# Nanobody variants against small ribosomal subunit protein bS6

The target is small ribosomal subunit protein bS6 from Alphaproteobacteria.

Target sequence: MPLYEHVFLARQDLSQSQVDALAATATEIVEANQGKVTKTETWGLRSLAYKIQKNRKAHFVLLNIEAPAGVVAELERQTSINEDIIRFLTVRVDELETGPSVMMRKNDRERSRRREREGE

Starting nanobody, numbered sequentially rather than by an antibody scheme: QLQLVESGGGLVQAGGSMRLSCAASGSIAVYWMGWHRQAPGKQRELVAAIFIDKIKYDDSVKGRFTISRDNTKNTVYLQMNSLKVEDTAVYYCARGIDYYDPDYDYWGQGTQVTVSS

In silico complex, binder last:
Amino acid sequence: MPLYEHVFLARQDLSQSQVDALAATATEIVEANQGKVTKTETWGLRSLAYKIQKNRKAHFVLLNIEAPAGVVAELERQTSINEDIIRFLTVRVDELETGPSVMMRKNDRERSRRREREGE
Amino acid sequence: QLQLVESGGGLVQAGGSMRLSCAASGSIAVYWMGWHRQAPGKQRELVAAIFIDKIKYDDSVKGRFTISRDNTKNTVYLQMNSLKVEDTAVYYCARGIDYYDPDYDYWGQGTQVTVSS
């Protein structure tokens, strides 16, 4: 089963409940069509490196998806016409990260600045 | 563990074109992905970077180089046109630490680009 990371950015003026509804809608599309959302992360309202459609911040949502490519294509089609979503990106990966992403680990600015490097 | 593998380098005559590829094994979707280069005896410098739909170029390559991605292959590209002898360098693909921090913590092994006059 193909694996995907799907990230969408919602316009900054939405409430958290509206953002949650967008994530639920995306999940319904995937799961109604024989896919599975294996992880959902809401990263909250975050500053953008650049303005996107006049937004200086956006609500970030990550979905980890197991689904056939056709399901992801339909998700992207519906996402692209949603006026509340200012950007999205879907990337096929060989494996999904288990556990919380770096963004969920409290956005630790101090740890990021120290560059907690480990040999790989 | 994230792996970044560059390919596509080689020898090319000035004025020519070349495309570099960076295949990633894991998550790059919400990170800055950058192409850097290092000429002999020089410091490594950013050439181009991409995040979602935002792109940055060094002034020396603007209009000649294009960064892009193919999300179905989890691959980032650098299309280099109108190559000059001064573009000769080892080119590295790198992933940023996170969305907010421009520092890079995963690097590929590099691919040599040599531009002859």
């Amino acid at each position: 089963m193909p694996l995907y990371e799907h990230v969408f950015l919602a316009r900054q003026d939405l409430s958290q409940s509206q953002v949650d509804a967008l994530a639920a809608t995306a999940t319904e599309i995937v799961e109604a069509n024989q896919g599975k959302v294996t992880k959902t992360e809401t990263w909250g309202l975050r500053s953008l490196a650049y303005k996107i459609q006049k937004n200086r911040k956006a609500h970030f949502v990550l979905l980890n998806i197991e689904a056939p490519a056709g399901v992801v294509a339909e998700l992207e089609r519906q996402t692209s016409i949603n006026e509340d979503i200012i950007r999205f990106l879907t990337v096929r990966v060989d494996e999904l990260e288990t556990g919380p992403s770096v963004m969920m680990r409290k956005n630790d600015r101090e740890r990021s600045r120290r560059r907690e490097r480990e040999g790989e | 563990q994230l792996q970044l593998v560059e390919s596509g380098g080689g020898l090319v005559q000035a004025g020519g074109s070349m495309r570099l590829s960076c295949a990633a094994s894991g998550s790059i979707a919400v990170y800055w992905m950058g192409w850097h280069r290092q000429a002999p005896g020089k410091q490594r410098e950013l050439v181009a970077a991409i995040f979602i739909d935002k792109i940055k170029y060094d002034d020396s390559v603007k209009g000649r180089f294009t960064i892009s991605r193919d999300n179905t292959k989890n691959t980032v590209y650098l299309q280099m046109n109108s190559l000059k002898v001064e573009d000769t360098a080892v080119y590295y693909c790198a992933r940023g630490i996170d969305y907010y921090d421009p520092d890079y913590d995963y690097w590929g092994q590099g691919t040599q680009v040599t531009v002859s006059s």

All structures here are computed, and every statement about binding is inferred from them rather than measured.

Round 1. The binder edits p.Lys54Ile in CDR2 and p.Asp98Glu in CDR3 improve predicted binding over the starting design, which has no reliable pose. Ile54 rests against target loop residues Tyr50 and Ile52, and Glu98 forms a salt bridge with target Arg46. A nonpolar side chain plausibly suits that loop better than lysine, while glutamate reaches farther than aspartate. Either edit may be responsible, and the variant becomes the reference.

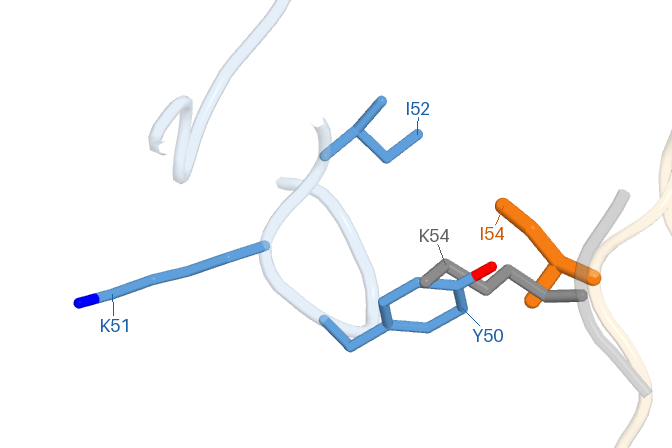
The p.Lys54Ile site, with the old side chain in gray, the new one in orange and target Tyr50, Lys51 and Ile52 in blue. Dashes in these pictures mark polar contacts in a single prediction; the discussion ignores those that don't recur across predictions.

Round 2. With p.Gly26Asp and p.Ala29Leu in CDR1, the design comes out behind the reference in the prediction. Gly26 only grazes target Val93 and Glu95, while Ala29 lies against target Val91 and hydrogen-bonds through its backbone to target Glu5. The variant cannot be placed with confidence and is dropped. Leucine may be too bulky here, or aspartate may be repelled by Glu95.

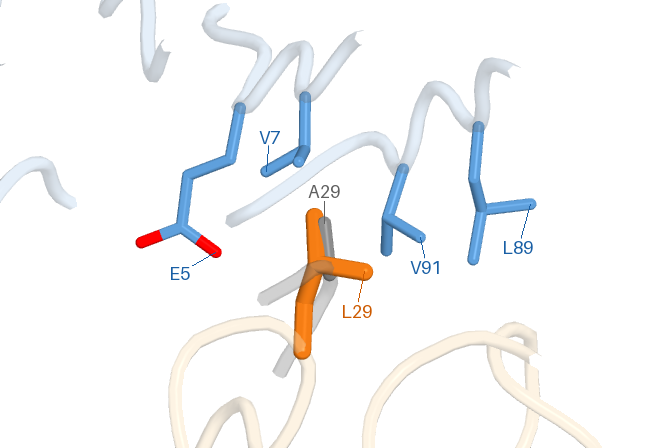
The p.Ala29Leu site beside target Glu5, Val7, Leu89 and Val91.

Round 3. Combining p.Ala29Ser in CDR1 with p.Phe51Met in CDR2 raises predicted affinity. Each position keeps its target partner, Val91 and Phe60 respectively, but the surrounding contacts change. Binder Val30, Tyr31 and Ile52 gain target Glu5, Trp43 and Val7 respectively, while Tyr31 leaves target Val102 and binder Asn71 and Asn74 lose contacts with target Arg92 and Val91. Flexible methionine may let the loops settle onto the target's strands, although its effect is not isolated. Both edits enter the reference.

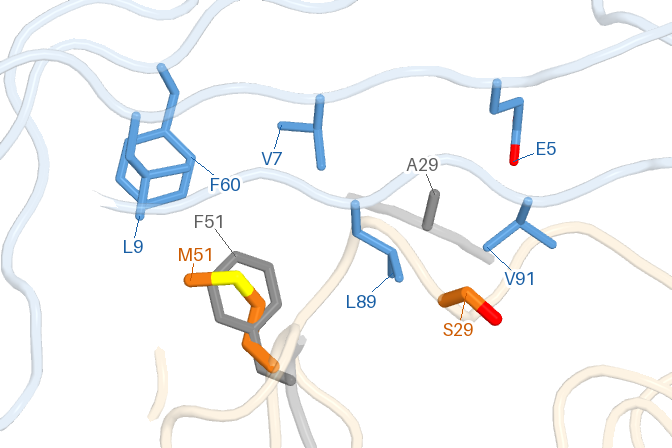
The p.Ala29Ser and p.Phe51Met sites with target residues including Glu5, Val7, Phe60 and Val91.

Round 4. Predicted binding for p.Val30Thr in CDR1 with p.Glu98Asp in CDR3 is greatly reduced. In the reference, Val30 sits against target Glu5 and Val7, and Glu98 pairs with target Arg46. No dependable pose emerges for the variant, so the reference stands. Threonine puts a hydroxyl into a partly nonpolar contact and aspartate shortens the reach of the charge, either of which could explain the loss.

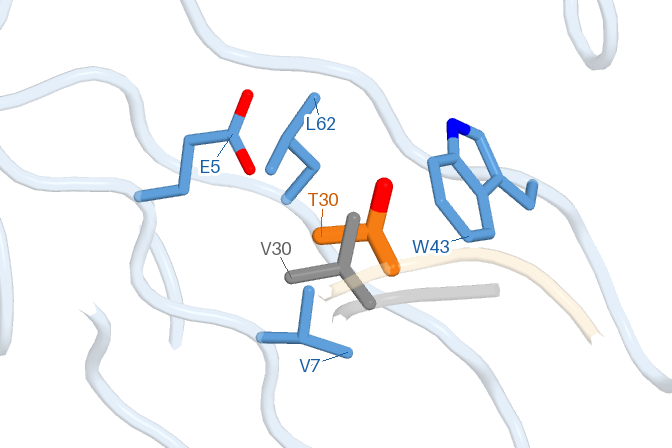
The p.Val30Thr site among target Glu5, Val7, Trp43 and Leu62.

Round 5. The CDR2 pair p.Met51Leu and p.Ile54Ser strongly underperforms the reference in silico. Before the edits, Met51 contacts target Phe60, and Ile54 covers target Leu48, Tyr50 and Ile52. Afterwards the binding mode is uncertain. Serine is probably too small and polar for this hydrophobic patch, and branched leucine may fit differently from methionine. Neither edit is kept.

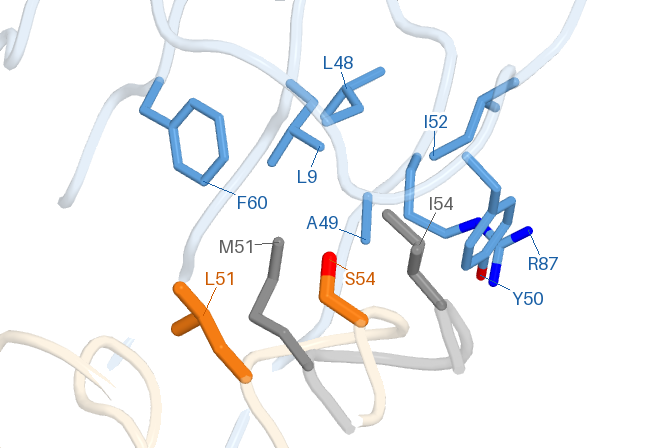
The p.Met51Leu and p.Ile54Ser sites with target residues including Leu48, Tyr50, Ile52 and Phe60.

Round 6. With p.Met51Trp in CDR2 and p.Glu98Gln in CDR3, predicted affinity falls sharply. Trp51 retains target Phe60 and adds Leu9, but neutral Gln98 loses the salt bridge to target Arg46 and finds no stable partner. The binder shifts, giving up the packing gained in round 3. The missing charge, the bulky indole or both could be the cause, and the reference is retained.

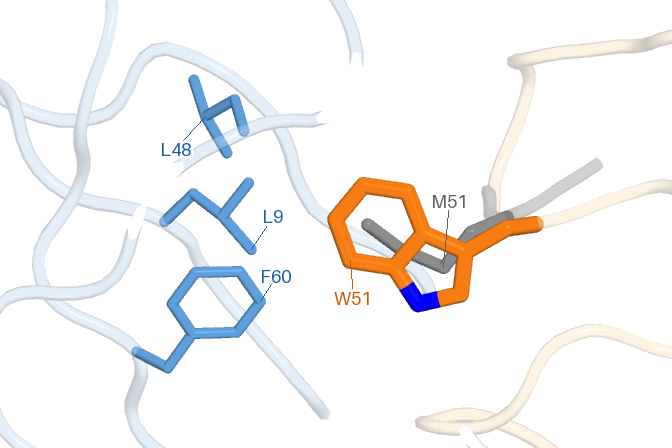
The p.Met51Trp site beside target Leu9, Leu48 and Phe60.

Round 7. The edits p.Tyr31Gly in CDR1 and p.Ile97Tyr in CDR3 come out far behind in the prediction. Tyr31 had lain against target Trp43, whereas Gly31 merely brushes target Met103, and binder Val30 and Ile52 both lose target Val7. Tyr97 keeps isoleucine's contacts with the target helix at Val102, Met103 and Lys106. This pattern suggests that removing the ring at position 31 is the costlier change. The pair is set aside.

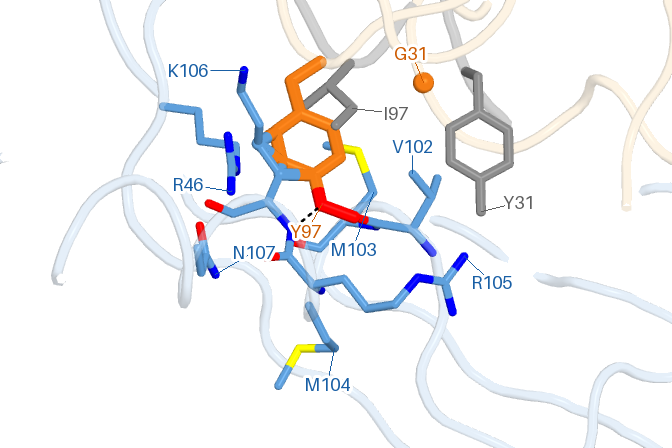
The p.Tyr31Gly and p.Ile97Tyr sites with target residues including Arg46, Val102, Met103 and Lys106.

Round 8. At the same positions, p.Tyr31His and p.Ile97Val greatly reduce predicted binding. The variant has no convincing pose in which to trace the former contacts with target Trp43, Val102, Met103 and Lys106. Both new side chains are smaller, and histidine is also more polar, so reduced nonpolar packing is a reasonable explanation. The round 3 design remains the reference.

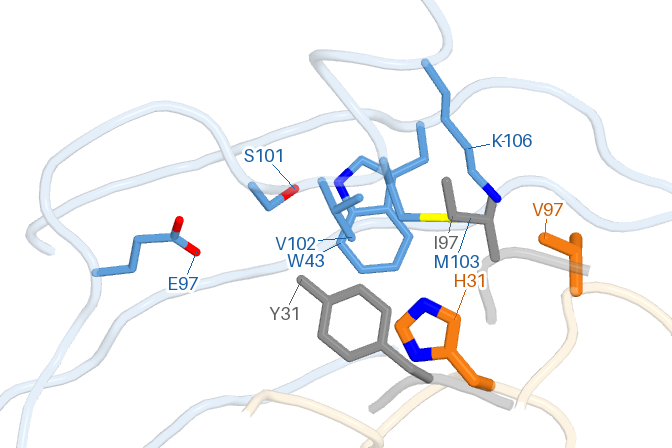
The p.Tyr31His and p.Ile97Val sites with target residues including Trp43, Val102, Met103 and Lys106.

Round 9. The variant carrying p.Lys56Tyr in CDR2 and p.Ile97Tyr in CDR3 outperforms the reference in silico. Tyr56 packs against target Ala49, which lysine scarcely reached. Tyr97 keeps target Met103 and exchanges Val102 and Lys106 for Trp43 and Ser101. Binder Met51 also gains target Val7 and Glu98 gains hydrogen bonds to target Ser47, although binder Ile52 and Asn71 lose target Leu9 and Val91. The aromatic rings may fill the interface more fully, and the tolerance of Tyr97 here points further to Gly31 as the problem in round 7. Both edits join the reference.

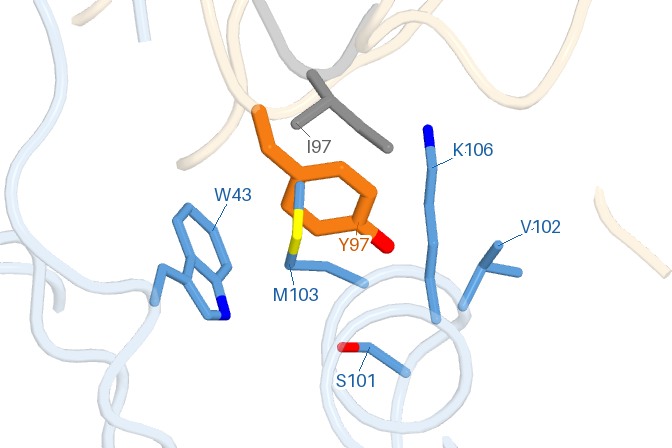
The p.Ile97Tyr site with target Trp43, Ser101, Val102, Met103 and Lys106.

Round 10. Introducing p.Tyr31His in CDR1 and p.Ile52Met in CDR2 makes predicted affinity fall steeply. His31 loses target Trp43 and only skims Val102. Met52 preserves the contacts with target Val7, Arg87, Phe88 and Leu89 and adds Leu9. However, binder Met51 leaves Val7, Asp53 no longer packs against Arg87, and the salt bridge from binder Arg95 to target Glu97 disappears. Loss of the tyrosine is again a likely factor, though Met52 may disturb its neighbors. Neither edit is carried forward.

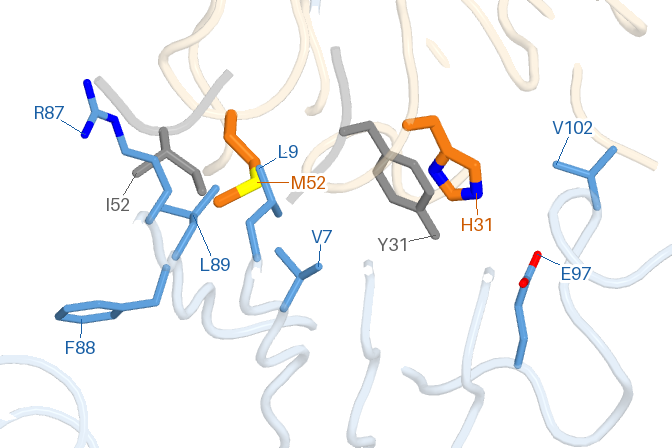
The p.Tyr31His and p.Ile52Met sites with target residues including Val7, Arg87, Leu89 and Val102.

Round 11. The pair p.Tyr31Asn in CDR1 and p.Tyr56Lys in CDR2 finishes far behind the reference in the prediction and is discarded. It removes the rings that meet target Trp43 and Ala49, and no well-defined complex results. A short amide and a charged chain are probably poor substitutes on these nonpolar surfaces, but their effects cannot be separated.

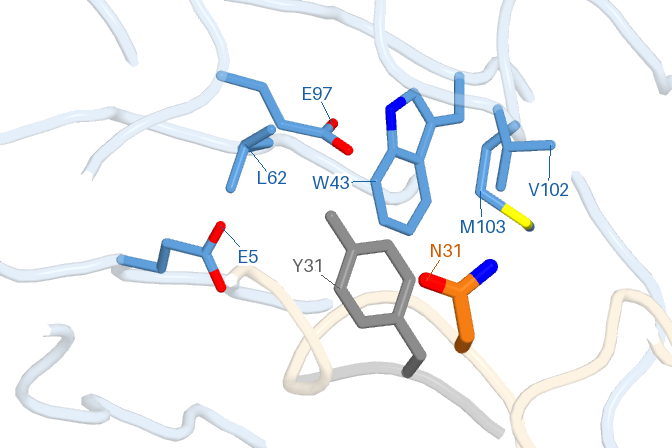
The p.Tyr31Asn site with target residues including Trp43, Leu62, Val102 and Met103.

Round 12. With p.Ile54Glu in CDR2 and p.Tyr100Gly in CDR3, predicted binding is much reduced. In the reference, Ile54 lies against target Tyr50 and Ile52, while Tyr100 has only marginal contact with target Glu120. The variant lacks a trustworthy pose and is not kept. A carboxylate would be costly to bury against the hydrophobic loop, and glycine may also loosen CDR3.

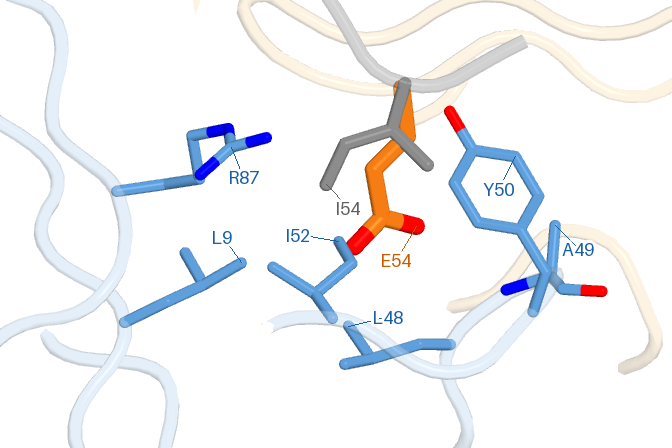
The p.Ile54Glu site, with the variant laid onto the reference pose, near target Leu48, Tyr50 and Ile52.

Round 13. The edits p.Ile54Met in CDR2 and p.Asp103Val in CDR3 underperform in silico. Met54 keeps target Tyr50 and Ile52 and adds Leu9. Val103 touches target Lys106 but cannot form aspartate's salt bridges to it and to Arg46. Contacts elsewhere are both gained and lost. The decline is smaller than in the variants with Ser54 or Glu54, consistent with a nonpolar preference there, and may reflect the lost charge at position 103. The reference stays as it is.

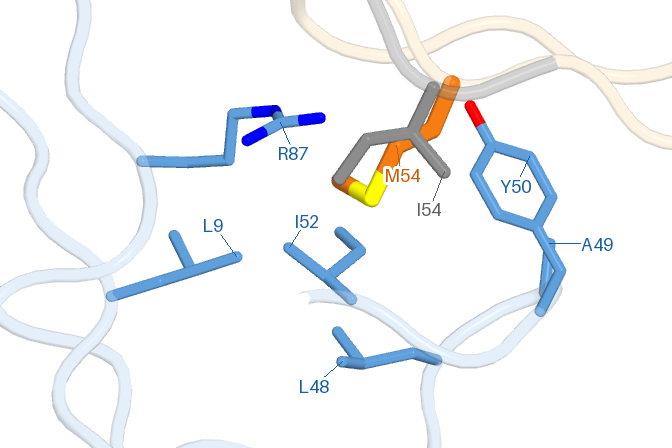
The p.Ile54Met site with target residues including Leu9, Tyr50 and Ile52.

Round 14. For p.Tyr31Val in CDR1 with p.Tyr97Ile in CDR3, predicted affinity falls by a wide margin. Both tyrosines had contacted target Trp43. In a displaced pose, Val31 instead meets target Met103, and Ile97 meets target Val102, Met103 and Arg109. Binder Val30 moves onto Trp43, but CDR2 loses packing at target Val7, Arg87 and Phe88. The rings appear to help hold the binder in register, and both remain in the reference.

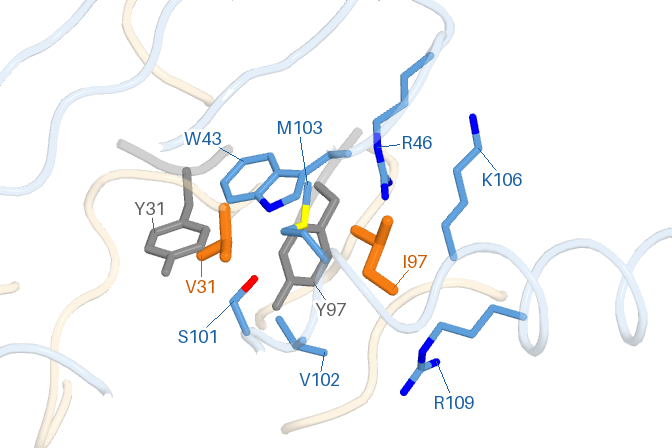
The p.Tyr31Val and p.Tyr97Ile sites with target residues including Trp43, Val102, Met103 and Arg109.

Round 15. Pairing p.Ser27Thr in CDR1 with p.Tyr99Asn in CDR3 leaves the design far behind in the prediction. Ser27 had hydrogen-bonded to target Glu5, and Tyr99 had spanned target Ser47, Leu48 and Ala49. The variant's placement is unresolved. Threonine retains a hydroxyl whereas asparagine gives up a broad ring, so position 99 is the likelier cause, although the added methyl could also interfere. Both edits are dropped.

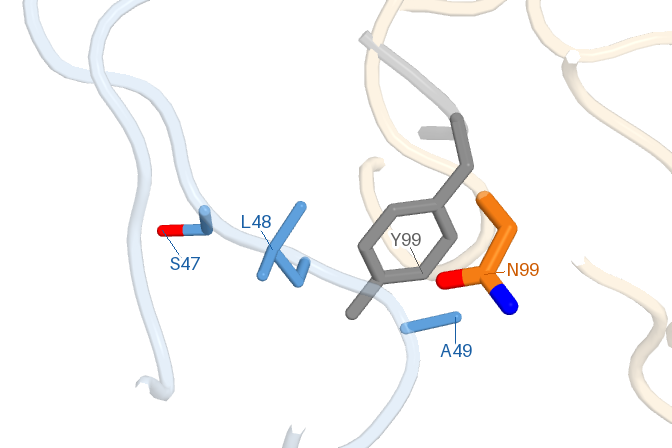
The p.Tyr99Asn site beside target Ser47, Leu48 and Ala49.

Round 16. The edits p.Met51Leu in CDR2 and p.Glu98Leu in CDR3 severely reduce predicted binding. In the reference, Met51 contacts target Val7 and Phe60, while Glu98 pairs with target Arg46 and hydrogen-bonds to the side chain and backbone of target Ser47. Leucine's side chain can make none of these polar interactions, which may be why no credible pose is found. Leu51 could contribute as well, and the reference is kept.

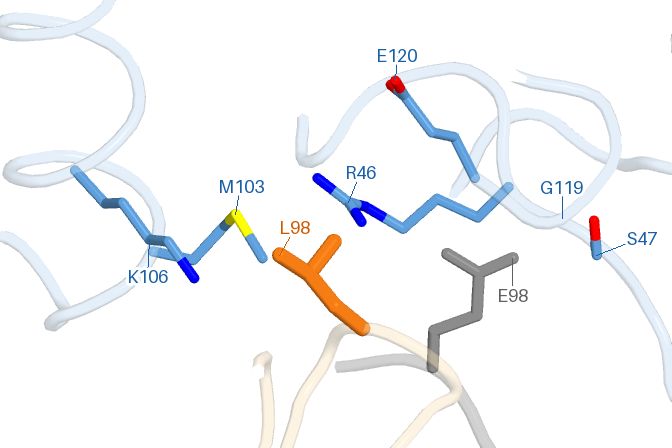
The p.Glu98Leu site, with the variant laid onto the reference pose, near target Arg46, Ser47 and Lys106.

Round 17. The CDR3 pair p.Tyr97Arg and p.Tyr99Leu heavily underperforms in silico. Arg97 loses target Trp43 and Ser101, and although it touches target Met103 and hydrogen-bonds to the backbone of Arg105, its charge lies near target Arg46 and Arg109. Leu99 retains only target Ala49. The pose moves and CDR2 loses some packing against the strands. Charge repulsion and reduced aromatic surface plausibly both matter, and neither edit is adopted.

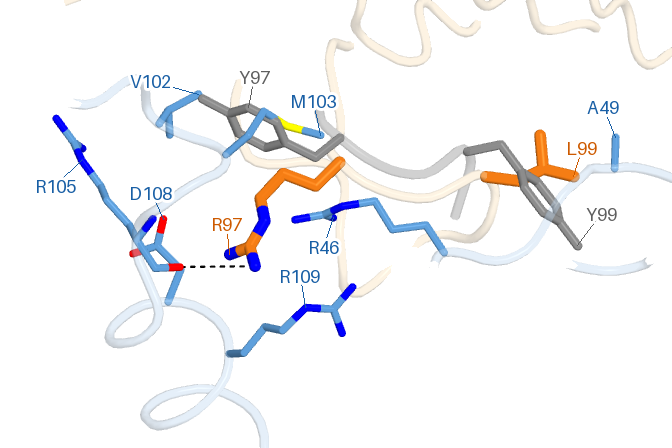
The p.Tyr97Arg and p.Tyr99Leu sites with target residues including Arg46, Ala49, Met103 and Arg109.

The best design in the series is the round 9 reference, carrying p.Ala29Ser, p.Phe51Met, p.Lys54Ile, p.Lys56Tyr, p.Ile97Tyr and p.Asp98Glu. It comes out far ahead of the starting design in the prediction, and its interface is modelled with moderate confidence.

Final sequence: QLQLVESGGGLVQAGGSMRLSCAASGSISVYWMGWHRQAPGKQRELVAAIMIDIIYYDDSVKGRFTISRDNTKNTVYLQMNSLKVEDTAVYYCARGYEYYDPDYDYWGQGTQVTVSS

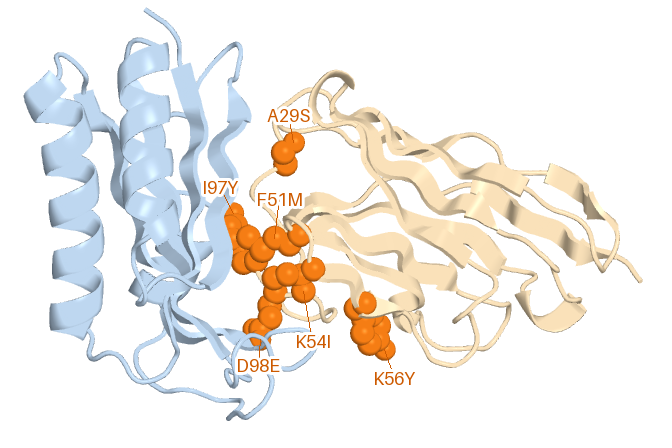
The whole final complex, with the target in pale blue, the binder in pale orange and the side chains that differ from the start as orange spheres.

Against this target, the predictions favor a broad nonpolar contact surface supported by complementary charges, although paired edits leave each position's share uncertain. Binder Tyr31 and Tyr97 supply large rings at target Trp43. Nonpolar binder residues Val30, Met51 and Ile52 cover the strands around target Val7, Phe60, Leu62 and Leu89. The target loop from Leu48 to Ile52 is best served by a hydrophobic residue at binder position 54 and tyrosines at 56 and 99. Binder Glu98 offers both charge and reach toward target Arg46 and Ser47, and binder Asp103 pairs with target Arg46 and Lys106. Binder Asp53 and Arg95 form salt bridges with target Arg87 and Glu97, but neither is tested by an edit.

The predictions disfavor variants with a smaller residue at binder position 31 or 99, a polar or charged one at 54, a shorter or neutral one at 98, or no negative charge at 103. They also argue against a positive charge at 97, close to the target's arginines.